Redesigning a minibinder against the CI repressor of phage 186

Our target is the CI repressor of phage 186 and others, from Enterobacterales.

Target sequence: MEWLVTGAGRKFDDGQLDIFKIPKKKLIDGQLFDANYLMFDKAFFLPSQPQMKEPQVILDGEIQYIADCKFAEVYDGKWLVDIEGKISIRDLTRIPIRRVRVSGVGMAFDCELDDIKVLARIVMTCS

Starting binder: QNYDDDFLIYFEFDGNRITRVQQFPLDSSLRRRIRSVELDYFDADGNRVRTTSRFDEDGRLIQ

This is the structural model for those sequences.
């Protein structure tokens, strides 16, 4: 079964869904609040596209992020992190011996990787 | 309805490149159309894909 979830005239068909619903949260003042979902065309998840295990949409102001809450290790890039109870999206740069530079919000600082809680990997930023 | 958020983002791809982006409904709750999409992910072969694409007011790729 398949249904149209927008006014865009997406097709209906014999029970195949071309639309994926991804949970959405709003990031406000260091906290995440549940906010319905965002729908994606199933083609977004084909083998040539992002291979996400546990996707989530994060709305931060007017910027929409798509994140994967399941990841094996922390690479240089953009991440959803919890720093002393405050959740934010930051650029992380790995530094040898289990350290990281945290930037993208205010003054950059270095810390041990275990000093922060890495929640999700940002795979897409729409602005 | 209390949808202050977009309900659908539709992407067109050519390989790993986004060639069009559309939001529905066209949209009071986001005030702006998407003009830039940054991708950073690992494809099925484990290769890292990092791209930035820019779009005009109609959601078409302008490079």
């Amino acid at each position: 079964m398949e249904w149209l979830v927008t006014g865009a005239g997406r097709k209906f068909d014999d029970g195949q869904l071309d639309i994926f619903k991804i949970p959405k949260k709003k990031l406000i003042d260091g906290q995440l609040f549940d906010a319905n979902y965002l729908m994606f065309d199933k083609a977004f998840f084909l083998p040539s596209q992002p291979q996400m295990k546990e996707p989530q949409v994060i709305l931060d102001g007017e910027i929409q992020y798509i994140a994967d809450c399941k990841f094996a290790e922390v690479y240089d890039g953009k991440w959803l992190v919890d720093i002393e109870g405050k959740i934010s999206i930051r650029d992380l740069t790995r530094i040898p011996i289990r350290r990281v530079r945290v930037s993208g919000v205010g003054m950059a600082f270095d810390c041990e990787l275990d000093d922060i809680k890495v929640l999700a990997r940002i795979v897409m930023t729409c602005s | 309805q209390n949808y202050d958020d977009d309900f659908l983002i539709y992407f067109e791809f050519d390989g790993n490149r986004i060639t069009r982006v559309q939001q529905f409904p066209l949209d009071s709750s986001l005030r702006r159309r998407i003009r830039s999409v940054e991708l950073d992910y690992f494809d099925a072969d484990g290769n890292r894909v990092r791209t930035t694409s820019r779009f005009d007011e109609d959601g078409r790729l302008i490079q």

Everything said here about structure and binding comes from computational prediction, not from measurement.

We begin by giving the binder the swaps F24E, R31Y and A44G, and binding is presumably maintained. The binder gives up the contact between its F24 and target T6, along with A44's light touch on target P47 and Q51, while Y31 only grazes the target. Those lost contacts seem dispensable. The parent sequence, meaning the best design so far and the basis of each new variant, stays as it is.

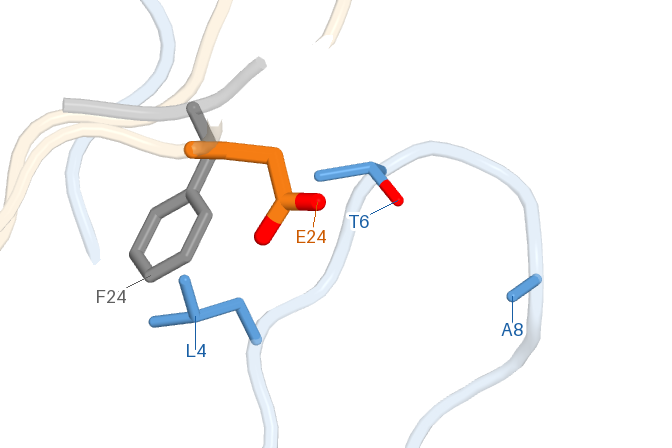
F24E is shown near target L4, T6 and A8, with the old side chain gray, the new one orange and the target's residues blue. These views use one predicted model apiece and draw its polar contacts as dashes; the text goes by what most predictions agree on, which may be fewer bonds.

Against the target, I18L with Y41D makes for a far worse predicted binder. Binder Y41, on the third strand, lay against target Q49, P50 and V123 and hydrogen-bonded to the backbone of S48. A short, charged aspartate hardly reaches that surface, and the pose shifts. Position 18 loses only a faint contact, so I suspect the missing ring, though the swaps are not separated.

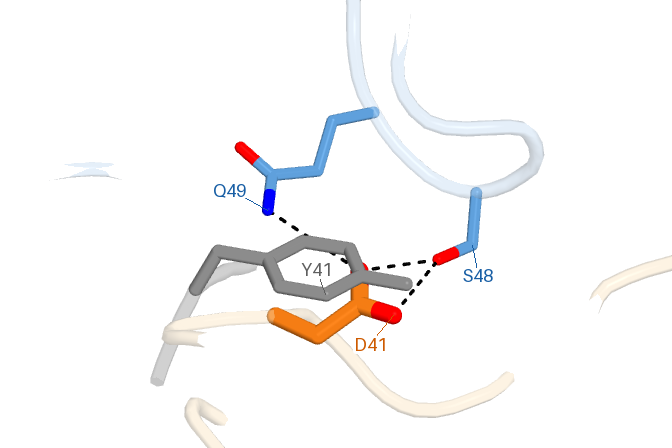
Y41D is shown with target S48 and Q49, the old binder laid onto the new pose.

With L30E and L39F in place, the binder appears to match the parent sequence. Position 30 loses only glancing contacts. Binder L39 rested on target M124, and phenylalanine keeps that contact while reaching F44 and P50. There seems to be room for a larger hydrophobic group, but the pair brings no net gain and is not kept.

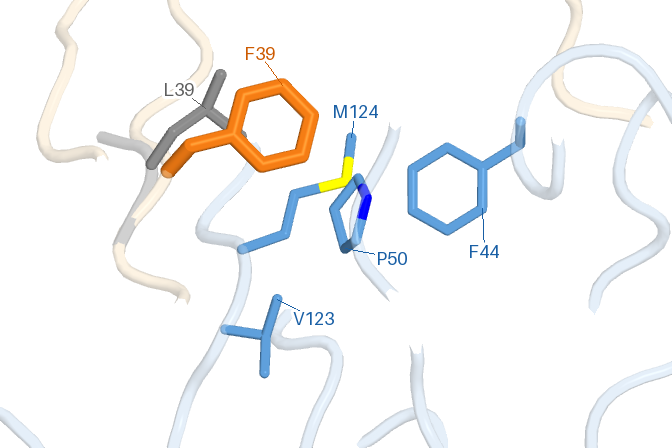
L39F is shown with target F44, P50, V123 and M124.

With N16H and R48L applied, binding is presumably reduced. Binder R48, on the fourth strand, donated a hydrogen bond to the backbone of target D76. Leucine leans on neighboring Y75, but its side chain cannot make that bond. The pose shifts, and binder V37 and Y41 lose hydrophobic contacts. H16 stays marginal, so the arginine may be the greater loss.

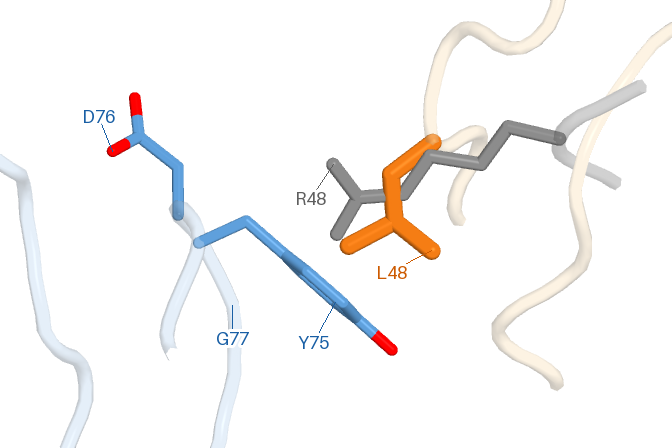
R48L is shown with target Y75, D76 and G77.

I34N together with A44R makes for a worse binder in the prediction. The binder's loop residue I34 covered target C126, which the polar asparagine no longer does. R44 adds contact with target P47 and Q51, but binder R48 now sits near the like charge of target R121. Lost hydrophobic contact and repulsion could both contribute.

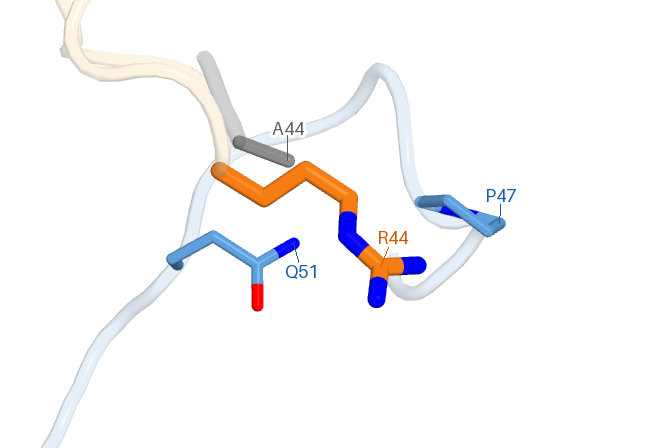
A44R is shown with target P47 and Q51.

Carrying D5V, D6L and E38D, the binder appears to be level with the parent sequence, which we retain. Loop positions 5 and 6 only brush the target around Y37, before and after. Binder position 38 pairs with target T125 through backbone hydrogen bonds, which aspartate makes just as glutamate does.

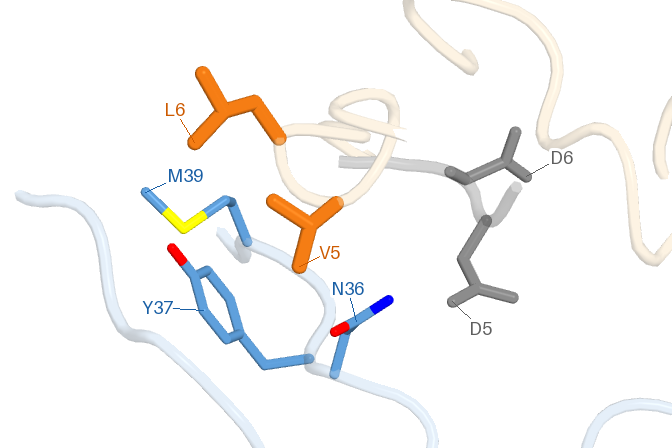
D5V and D6L are shown with target N36, Y37 and M39, the old binder laid onto the new pose.

With I34P and Y41Q applied, binding is presumably much reduced. Binder P34 still contacts target C126. Q41 keeps target V123 and hydrogen-bonds to R121, but abandons S48, Q49 and P50. As the pose shifts, binder F13 and G15 also let go of target Q49. Both replacements of Y41 accompany large losses, which suggests that its broad ring holds this target loop in a way smaller polar groups do not.

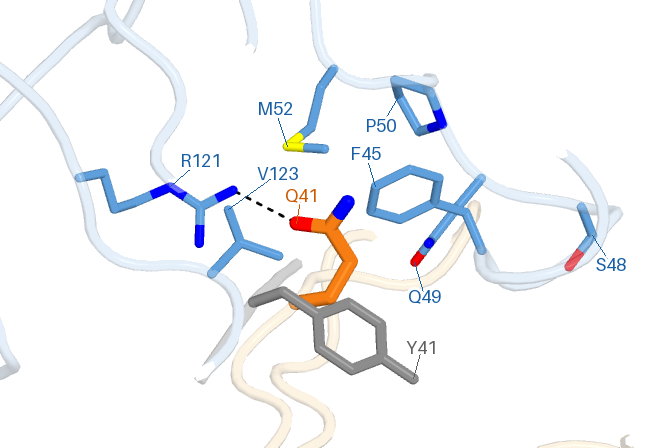
Y41Q is shown with target F45, S48, Q49, P50, M52, R121 and V123.

The pair D43P and A44V makes for a far worse predicted binder, one that cannot be placed reliably on the target. Both original residues barely reached target Q51, so direct contacts do not explain this. Proline restricts the backbone and lacks an amide hydrogen, and it might distort the end of the binder's third strand.

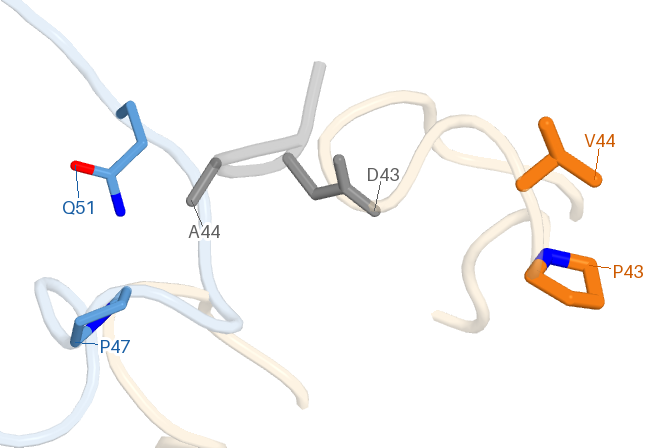
A44V and D43P are shown with target P47 and Q51, the variant laid onto the earlier design's pose.

With N16L, S36P and R48S in place, the binder appears to fall far short of the parent sequence, and its position on the target is again uncertain. Binder S36 paired backbone to backbone with target S127, an arrangement proline is likely to disturb. But the variant also removes the arginine that bonded to target D76 and changes N16 near target S48, so we cannot blame proline alone.

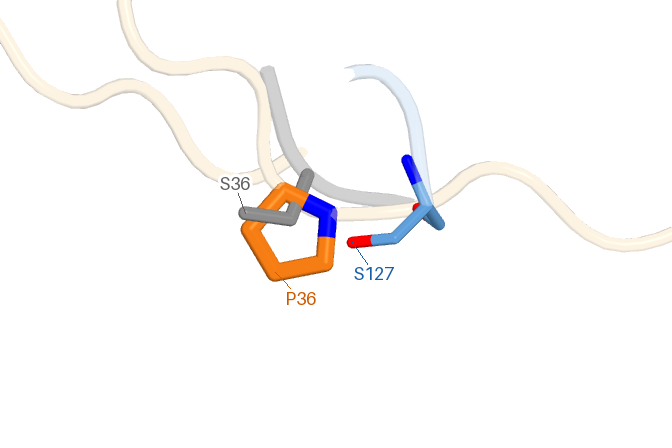
S36P is shown with target S127, the variant laid onto the earlier design's pose.

With D5H, E38D and R48Y applied, binding is presumably weakened. Binder H5 is peripheral, and D38 keeps its pairing with target T125. Y48 lies against target D76 and G77 without the arginine's hydrogen bond. The pose shifts, and binder F11 and F13 lose target F44 and Q49, respectively. Since E38D was tolerated earlier, and every variant lacking R48 has fared worse, position 48 is the likeliest cause.

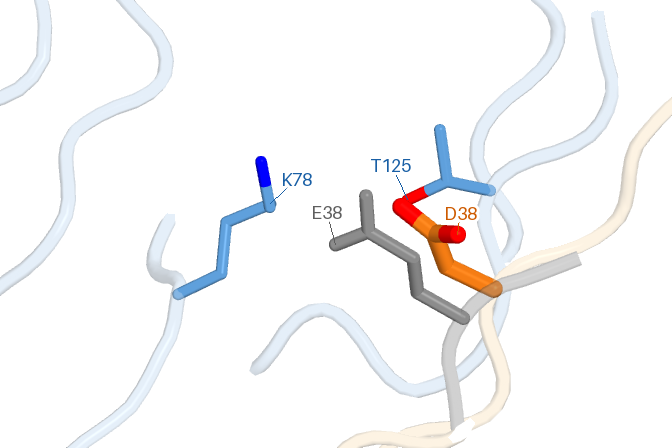
E38D is shown with target K78 and T125.

Against the target, D5S with S36K makes for an essentially unchanged binder in the prediction, so neither is kept. Binder S5 just skims target K24, N36 and Y37. K36 preserves the backbone pairing with target S127. That such a different side chain passes suggests the backbone is what counts at position 36.

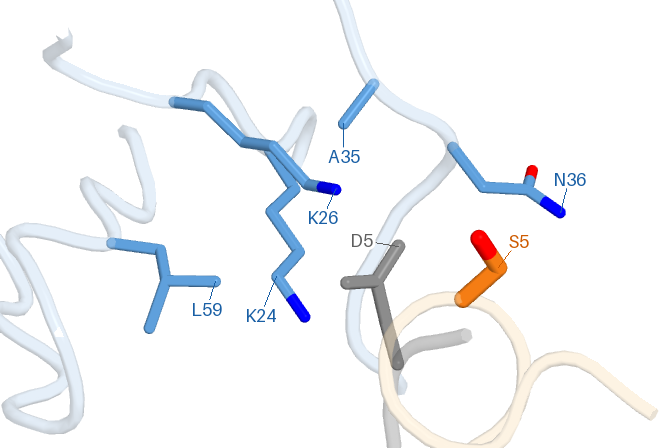
D5S is shown with target K24, K26, A35, N36 and L59.

With Y3L, D6N and F13W in place, the binder appears to outbind the parent sequence. Position 3 has no stable contact either way, and N6 touches the target only lightly. On the binder's first strand, F13 met target F44 and Q49, and the larger tryptophan extends to P50 and M124 as well. Fuller coverage of this mostly hydrophobic patch is a plausible explanation, though W13 is not tested alone. All three swaps enter the parent sequence.

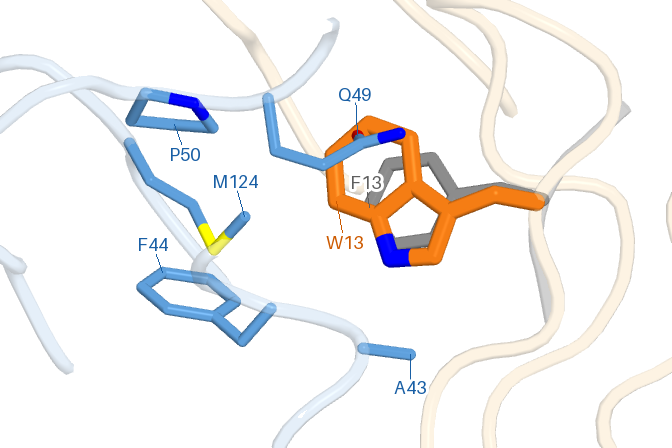
F13W is shown with target A43, F44, Q49, P50 and M124.

With F7T and R32I applied, binding is presumably enhanced. Binder T7 keeps the backbone pairing with target M39, and threonine is well suited to a strand. I32 gives up the arginine's salt bridge and hydrogen bond to target E62, so that link is apparently expendable. Elsewhere, binder D4 and N6 engage target N36, and binder Q23 hydrogen-bonds to target Q64. The gain may come from a better seated N-terminal segment. We carry both swaps forward.

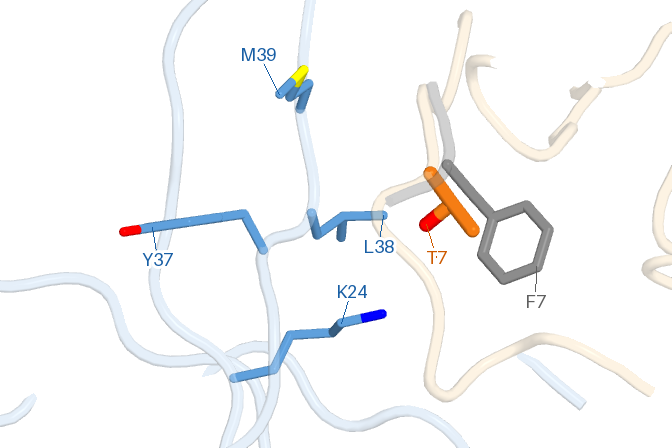
F7T is shown with target K24, Y37, L38 and M39.

Q23N with L39D makes for a far worse predicted binder. The shorter N23 loses the hydrogen bond to target Q64, and D39 scarcely meets target M124, where leucine sat snugly. Binder L3 and D4 lose contacts too. Recall that phenylalanine was tolerated at position 39: the likely trouble is a charge placed against a hydrophobic surface.

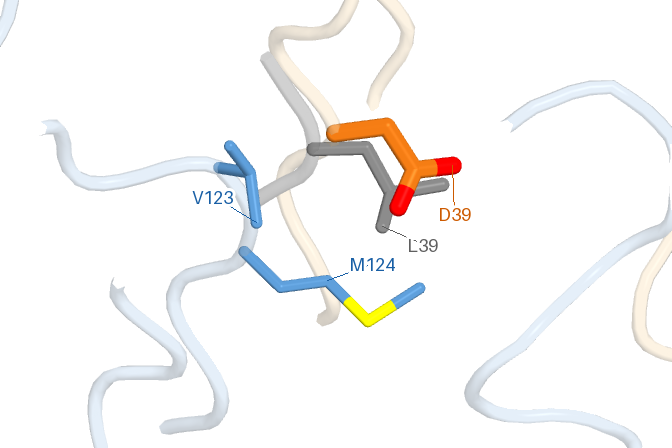
L39D is shown with target V123 and M124.

Given D5A and V37I, the binder appears to outperform the parent sequence, and both swaps are adopted. Binder A5 keeps a backbone hydrogen bond to target K24, and binder T7 now bonds to that lysine too. I37 contacts target M124 and C126 as valine did, and its extra carbon may fill the space better, though we cannot divide the credit. The bond from binder Q23 to target Q64 disappears here, which further points to L39D in the previous variant.

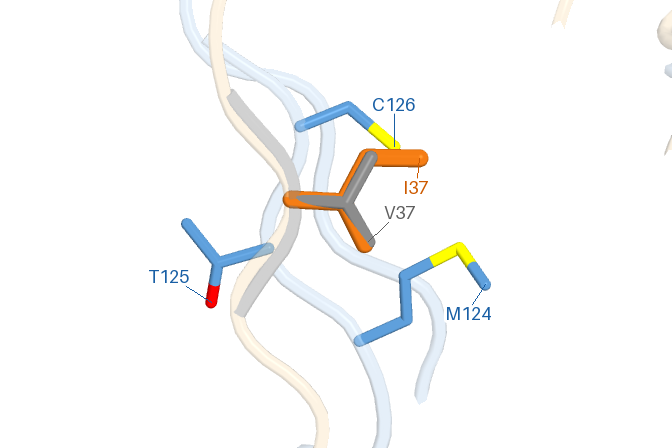
V37I is shown with target M124, T125 and C126.

With N6T and R35T applied, binding is presumably maintained, and the parent sequence stands. Binder T6 retains the hydrogen bond to the backbone of target Y37, trading contact with N36 for Y37 and M39. T35 pairs with target S127 just as arginine did, again through the backbone.

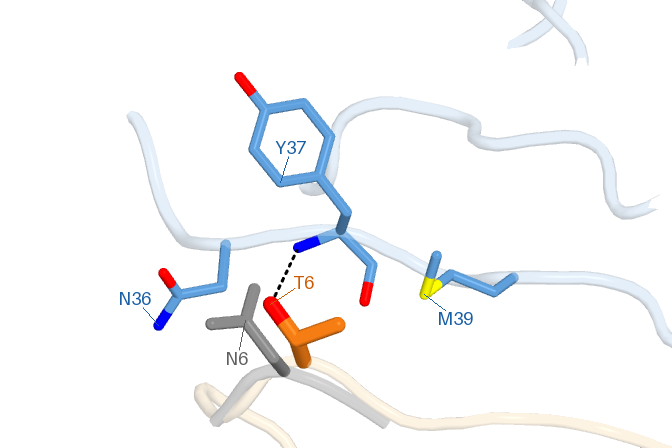
N6T is shown with target N36, Y37 and M39.

F42L with A44V makes for a binder predicted to be about unchanged, and it is not adopted. Binder L42 takes over the contact with target Y75. V44 gains a backbone hydrogen bond to target S48 and touches P50, but binder W13 loses its packing against target F44 and Q49, so gains and losses may cancel. Since A44V is tolerated here, D43P probably caused the earlier collapse.

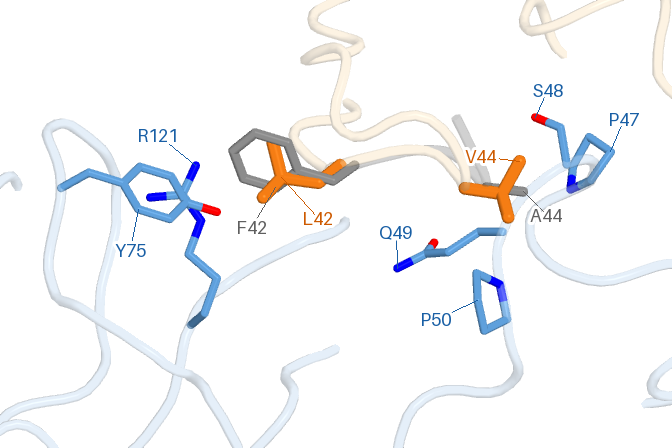
A44V and F42L are shown with target P47, S48, Q49, P50, Y75 and R121.

The best design overall carries Y3L, D5A, D6N, F7T, F13W, R32I and V37I. It is predicted to bind far better than the start, with a confidently modelled interface.

Final binder: QNLDANTLIYFEWDGNRITRVQQFPLDSSLRIRIRSIELDYFDADGNRVRTTSRFDEDGRLIQ

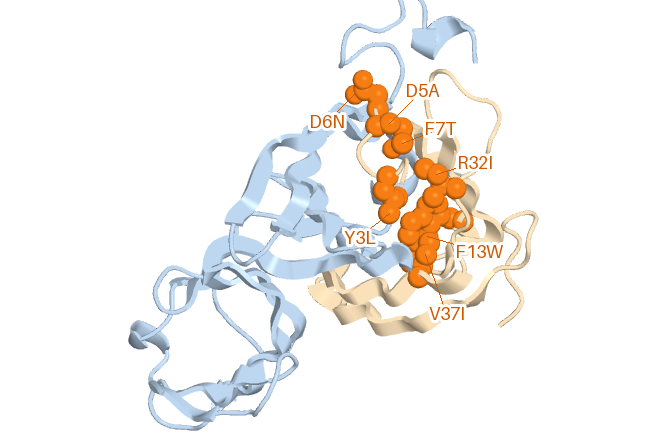
The whole final complex is shown with the target pale blue, the binder pale orange and the side chains that differ from the start as orange spheres.

So what does this target want? The predictions favor two stretches of backbone pairing: binder T7 and I9 with target Y37 and M39, and binder positions 35, 36, 38 and 40 with target V123 to S127. Side chains at 35, 36 and 38 can vary. At the N-terminus, the favored design has small or polar residues at 4 to 7, hydrogen-bonding around target K24, N36 and Y37, with a salt bridge from binder D4 to target K26.

The predictions also favor hydrophobic cover for target F44, M124 and C126: aromatics at binder 11 and 13, isoleucine at 37, and leucine or phenylalanine at 39. Keep binder Y41 against target Q49, P50 and V123, a hydrophobic residue at 42 for target Y75, and R48 for the backbone of target D76. Avoid charge at 39, smaller polar residues at 41, replacing R48, and proline in the third strand, remembering that each of these lessons is inferred from swaps made in combination.